Scientist: The target is the MalK-like OB fold domain-containing protein from Atribacteria.

Target sequence: MNFIEGVLWDTSQGKLQVGHLQLEFNTSKNGGKDHKEVILGIRPENIEVSVSPKQGFFEAQSDFIEPIGNRIIIHLVAMKLKMKAKIEKIKEINKGSKVWVKFPSDRILLFDPKNGDKIFP

Starting minibinder sequence: MRILERFADELRRRLRSAGSEEEARSIAFRVLLRYMEEYDLDDELEEFFRARAAVVAAWRRANQ

Computed backbone of the complex, before any changes:
Amino acid sequence: MNFIEGVLWDTSQGKLQVGHLQLEFNTSKNGGKDHKEVILGIRPENIEVSVSPKQGFFEAQSDFIEPIGNRIIIHLVAMKLKMKAKIEKIKEINKGSKVWVKFPSDRILLFDPKNGDKIFP
Amino acid sequence: MRILERFADELRRRLRSAGSEEEARSIAFRVLLRYMEEYDLDDELEEFFRARAAVVAAWRRANQ
């Protein structure tokens, strides 16, 4: 499970700010003119990884690769944030490879950073 | 040994220093975050949240 701290949820525009990145976060719970600090949670198997740039993906770098049977765990770094993705093996991804990553909105969990209450979904 | 039992025991130990329910919930959440990352407990997330809630509730009853 990945947890990313220091994320800002802009409920008025339906965006999550992760470091310098603005991620689209379209949900029925958007609204108002609030900016909330949240902790973003996402399961490694729900992270989408591409070997080439794609719309809605952000750039990351592979730090190292862990084989686990017929899948791999990719240890990723993006903007000083460390995270793990668990995907089917892709030959083009090696240590140091540049990759593109997406957090699907329907797989994102958001938590209150002070008390740990789940605030989304 | 079950990681969930170790988690609950660590919560009880760390919560001894909590001075308020707000502090207790914060401590318990930080320990939960560490366990989820350290042990790759993706399938057990809900069990750990439930265990956290139970230990905090027990702390609240003891400190009311």

Colleague: All the structures and outcomes we discuss are computed predictions, plausible but unconfirmed by measurement.

Scientist: Does the binder's Arg52Lys variant hold on to the target more tightly?

Colleague: Seemingly not; its predicted grip stays similar. Arg52, in helix 3, hydrogen-bonds to the backbone of target Asn115, which the shorter lysine only grazes. That bond appears dispensable, at least when the positive charge stays. The starting design remains the reference, our best so far.

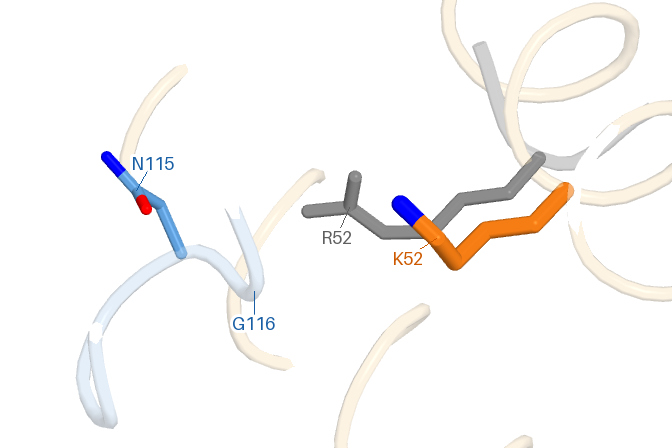
Arg52Lys beside target Asn115 and Gly116, with the old side chain gray, the new one orange and target residues blue. Each close-up shows one of several predicted models, with close polar atoms joined by dashes; the description keeps to bonds found in a majority of the models.

Scientist: In which direction does Arg25Thr/Asp42Glu push binding?

Colleague: Downward, by prediction, so we keep neither. Arg25 in helix 2 rests against target Asn115 and forms a salt bridge with target Asp117. The binder's loop residue Asp42 hydrogen-bonds with target Met1 and Arg43, close to the target's negative Glu45. Threonine lacks arginine's charge, and glutamate lengthens a closely fitted acid. Either could hurt, but the variant cannot be placed reliably on the target.

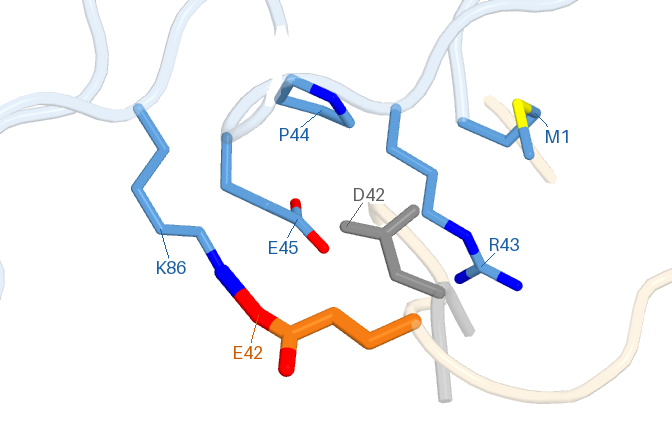
Asp42Glu with target Met1, Arg43, Pro44, Glu45 and Lys86.

Scientist: Describe the change in predicted affinity resulting from Asp43Tyr/Arg52His.

Colleague: Predicted affinity falls, and the reference stands. Binder Asp43, in the loop, sits near target Glu45, so tyrosine might ease charge repulsion, though it adds bulk. Histidine may not reach the target backbone as Arg52 does. With the new arrangement uncertain, neither substitution can be singled out.

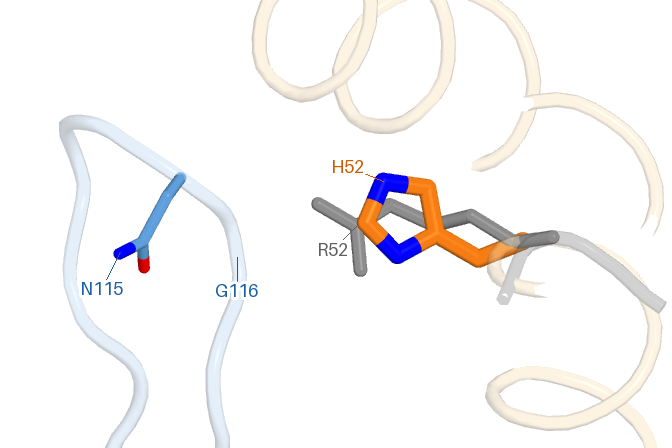
Arg52His near target Asn115 and Gly116.

Scientist: So if I introduce Arg30Gln, does binding go down?

Colleague: No, it is predicted to hold steady. Arg30 in helix 2 forms a salt bridge with target Glu5, while glutamine just brushes target Glu5 and Pro113. The bridge seems to add little here. Without a gain, we keep arginine.

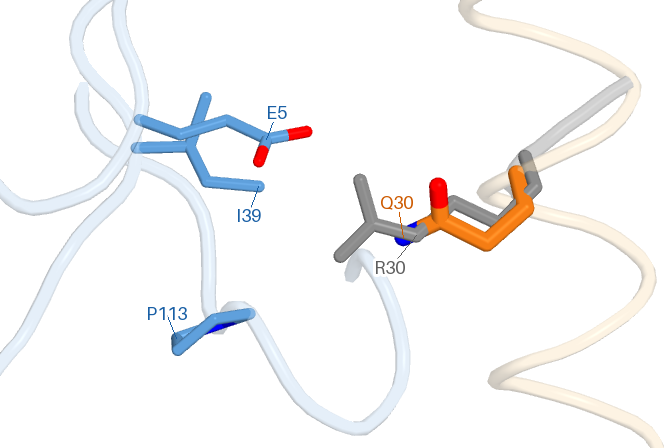
Arg30Gln with target Glu5, Ile39 and Pro113.

Scientist: Does the Glu46Trp variant hold on more tightly?

Colleague: Seemingly not; its modelled grip loosens, so Glu46 stays. This helix 3 glutamate lightly touches target Lys118, and tryptophan leaves no dependable picture of the complex. An acid may suit that positive neighbour better than a bulky ring, though so faint a contact explains little.

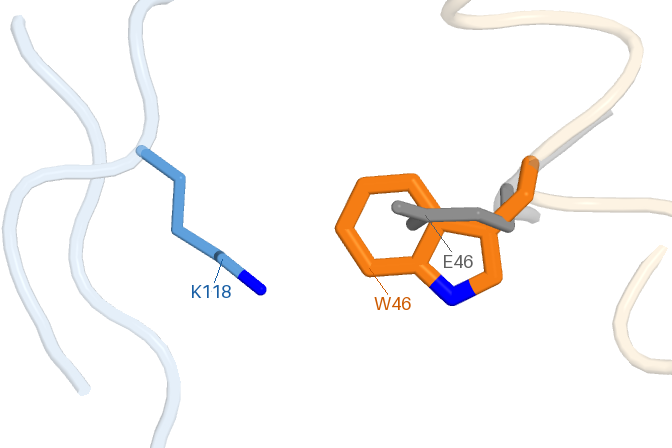
Glu46Trp beside target Lys118.

Scientist: Which way does Ser26Tyr/Leu45Tyr push binding?

Colleague: Upward, in the predictions, making this the new reference. In helix 2, Ser26 hardly reaches target Lys114, whereas tyrosine lies against it. In helix 3, Leu45 only skims the surface, while tyrosine presses on target Met1 and Arg43 and hydrogen-bonds to the latter. Binder Phe49 also gains contact with target Phe3, and binder Asp42 switches its backbone hydrogen bond from target Arg43 to Met1. The larger rings plausibly fill gaps, but this round cannot divide the credit.

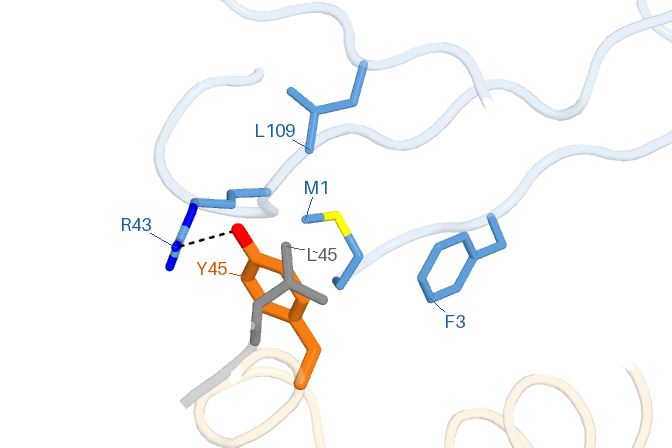
Leu45Tyr among target Met1, Phe3, Arg43 and Leu109.

Scientist: Describe what Arg25Glu does to predicted affinity.

Colleague: It falls sharply, so we keep Arg25. The substitution puts a negative charge where arginine pairs with target Asp117, and no trustworthy bound arrangement emerges. Attraction probably turns to repulsion, which fits the earlier decline in the variant carrying threonine here.

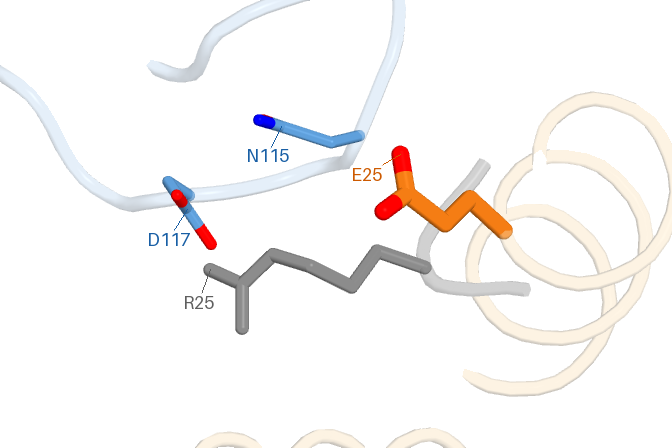
Arg25Glu with target Asn115 and Asp117.

Scientist: So if I introduce Met36Val, does binding go down?

Colleague: No, predicted binding goes up greatly, and this becomes the reference. Both side chains sit against target Phe3 from helix 2, but the adjoining loop changes. Binder Leu41 takes over from Asp42 in bonding backbone to backbone with target Met1, and Asp42 gains a salt bridge to target Lys86, despite also lying near the target's negative Glu45. The compact valine may let the loop settle more favorably.

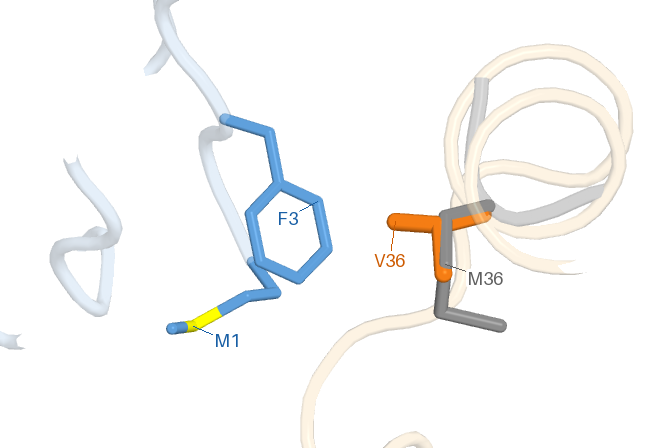
Met36Val beside target Met1 and Phe3.

Scientist: Does Arg30Glu/Leu33Glu give a tighter hold?

Colleague: Seemingly not; the predicted grip loosens drastically, and we discard both. In helix 2, Arg30 pairs with target Glu5 and Leu33 covers target Phe3. The variant has no reliable placement, but it would set one acid against another and bring a charge onto an oily ring. Since neutral glutamine is tolerated at position 30, repulsion or charge burial is a likelier cause than simply losing the bridge.

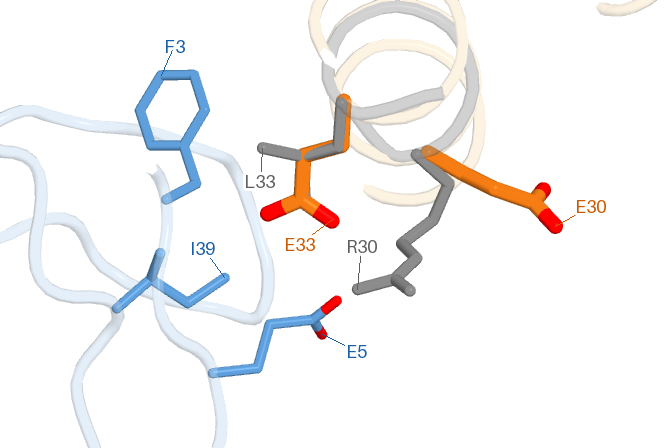
Arg30Glu/Leu33Glu laid onto the earlier design's pose, with target Phe3, Glu5 and Ile39.

Scientist: In which direction does Leu32Val/Asp40Gly/Phe49Trp push binding?

Colleague: Steeply downward, as computed, so the reference stays. Valine in helix 2 loses Leu32's faint touch on target Phe3. Glycine in the loop gives up Asp40's salt bridge to target Lys84. In helix 3, tryptophan retains target Phe111 but trades Phe3 for Gly116. The backbone bond from binder Leu41, the Asp42 salt bridge and the Arg52 hydrogen bond also vanish. A floppier loop or an oversized ring could be responsible.

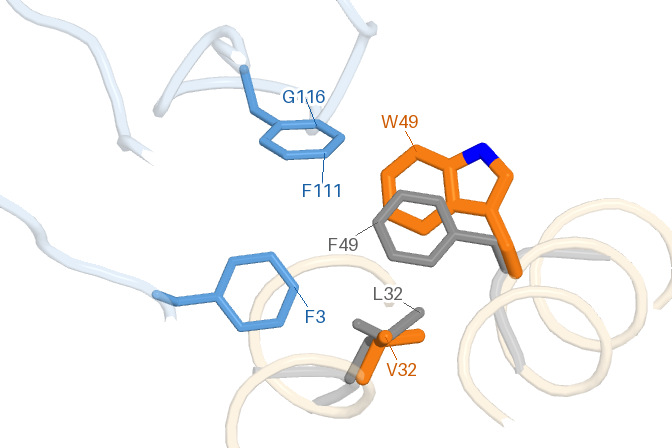
Phe49Trp and Leu32Val with target Phe3, Phe111 and Gly116.

Scientist: Describe the change in predicted affinity from Leu33Ile/Arg52Tyr.

Colleague: It falls a long way, and neither is kept. Isoleucine meets target Phe3 as leucine does, but tyrosine loses Arg52's hydrogen bond and merely grazes target Asn115 and Gly116. Binder Phe29 exchanges target Pro113 and Asn115 for Phe3 and Phe111, while binder Tyr45 exchanges target Arg43 for Phe3. The hold on the target loop around Asn115 may suffer, through either substitution.

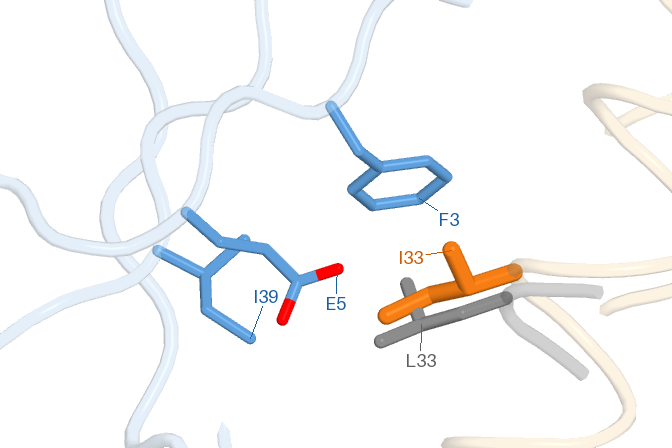
Leu33Ile near target Phe3, Glu5 and Ile39.

Scientist: If I introduce Asp40Trp/Arg52Leu, does binding go down?

Colleague: Yes, predicted binding drops heavily, leaving the reference unchanged. Tryptophan replaces the Asp40 salt bridge with packing against target Pro44, Ile73 and Lys84, while leucine at 52 makes no lasting contact. The binder shifts, losing its bridges to target Asp117 and Lys86 and Leu41's bond to target Met1. Fresh packing appears elsewhere too, but apparently cannot repay those polar losses.

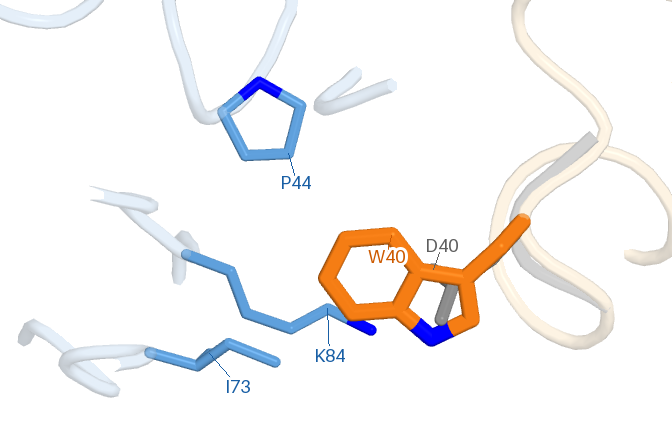
Asp40Trp with target Pro44, Ile73 and Lys84, the old binder laid onto the new pose.

Scientist: Does the Glu22Ala/Glu23Asp/Leu32Trp variant hold on more tightly?

Colleague: Seemingly yes; its predicted grip is far stronger, and all three substitutions enter the reference. Positions 22 and 23 in helix 2 have no consistent target contact before or after. Where Leu32 scarcely reaches target Phe3, tryptophan lies against both Phe3 and Phe111. Binder Phe29, Leu33 and Glu37 gain packing on target Phe111, Ile39 and Phe3 respectively, although the Leu41 backbone bond and some Tyr45 and Phe49 contacts go. Covering the aromatic patch is a plausible explanation, but this round does not isolate tryptophan.

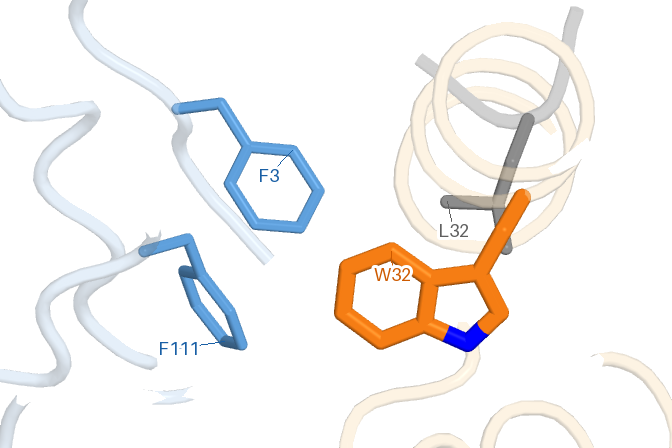
Leu32Trp beside target Phe3 and Phe111.

Scientist: Which way does Val36Met/Glu37Gln/Tyr45Pro push binding?

Colleague: Far downward, by prediction, so none carries forward. Positions 36 and 37 still contact target Phe3, and the restored methionine bonds backbone to backbone with target Met1. Proline loses Tyr45's packing against target Met1 and Leu109, and the binder loop's salt bridges to target Lys84 and Arg43 disappear. Proline may distort helix 3, and undoing the favorable valine may add to the cost.

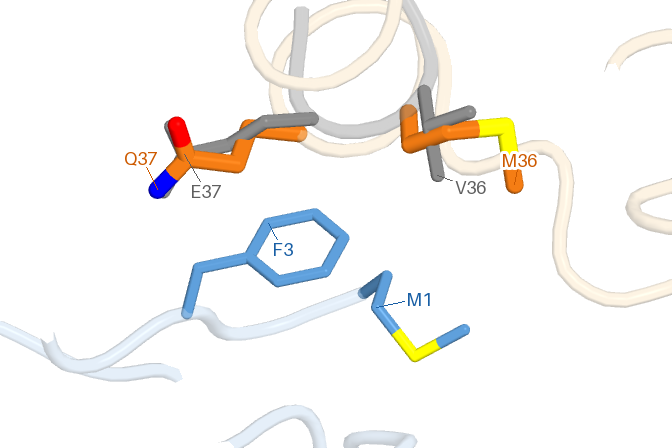
Val36Met and Glu37Gln with target Met1 and Phe3.

Scientist: Describe how predicted affinity responds to Leu33Val/Tyr45Ile/Arg52Val.

Colleague: It falls steeply, and we retain the reference. There, Leu33 contacts target Phe3 and Ile39, Tyr45 contacts target Met1 and Leu109, and Arg52 now hydrogen-bonds to the backbone of target Gly116. The variant's contacts are too uncertain to read. All three replacements are shorter and branch near the backbone, so they may sacrifice both reach and helix stability.

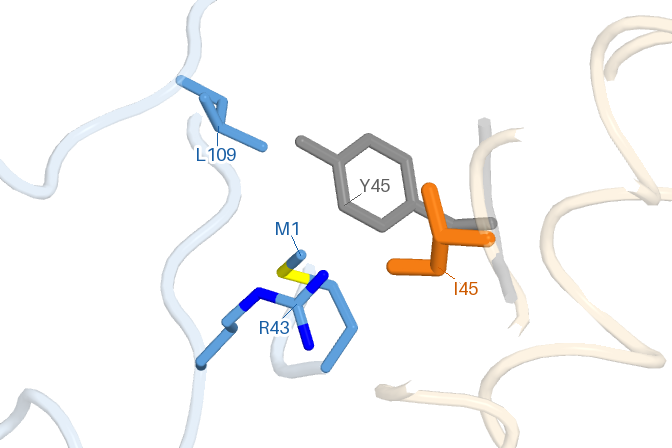
Tyr45Ile among target Met1, Arg43 and Leu109.

Scientist: So if I introduce Arg25Met/Phe29Tyr/Phe49His, does binding go down?

Colleague: Yes, it is expected to drop sharply, so we keep none. Methionine cannot reproduce Arg25's bridge to target Asp117. Phe29 in helix 2 nestles among target Ile39, Phe111, Pro113, Asn115 and Gly116, where an added hydroxyl may not fit. Histidine offers target Phe111 a smaller, more polar partner than Phe49. These remain inferences, since no convincing complex emerges.

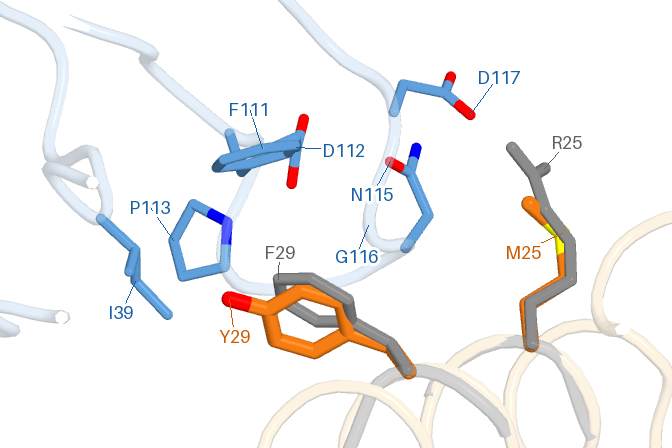
Phe29Tyr and Arg25Met laid onto the earlier design's pose, with target Ile39, Phe111, Pro113, Asn115 and Asp117.

Scientist: Which design comes out best overall?

Colleague: The one carrying Glu22Ala/Glu23Asp/Ser26Tyr/Leu32Trp/Met36Val/Leu45Tyr. It is predicted to bind far better than the start, with a confidently modelled interface.

Final sequence: MRILERFADELRRRLRSAGSEADARYIAFRVWLRYVEEYDLDDEYEEFFRARAAVVAAWRRANQ

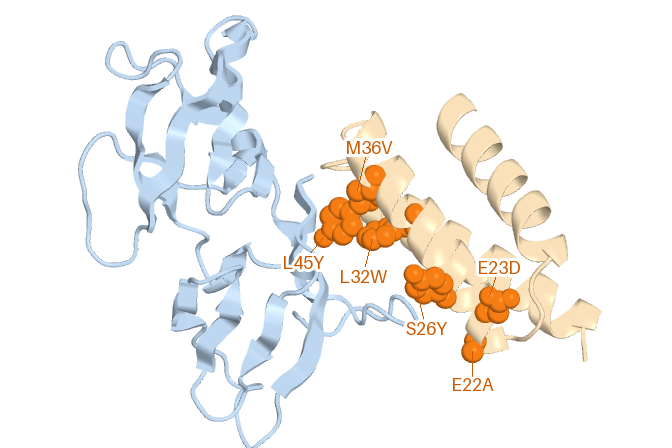
The whole final complex, with the target pale blue, the binder pale orange and side chains that differ from the start as orange spheres.

Scientist: What does this target want from a binder?

Colleague: The predictions favor hydrophobic cover for target Phe3, Ile39 and Phe111, supplied by aromatic binder residues Phe29, Trp32 and Phe49, together with Leu33 and a compact Val36. The binder's Tyr26 extends that cover to target Lys114, and its Tyr45 to target Met1 and Leu109. Among the gains, only valine's is shown by a lone substitution.

Around this core, they favor complementary charges, most clearly binder Arg25 opposite target Asp117. Binder Asp40, Asp43 and Glu46 pair with target Lys84, Arg43 and Lys118 respectively. Binder position 52 seems to suit a long positive side chain, with lysine tolerated in the starting design, as is glutamine at 30.

They disfavor an acid at binder position 25 and tryptophan at 46. Less certainly, because the substitutions come in groups, they argue against acids at 30 and 33, proline at 45, shortening the main packing residues, and trading salt bridges for extra bulk.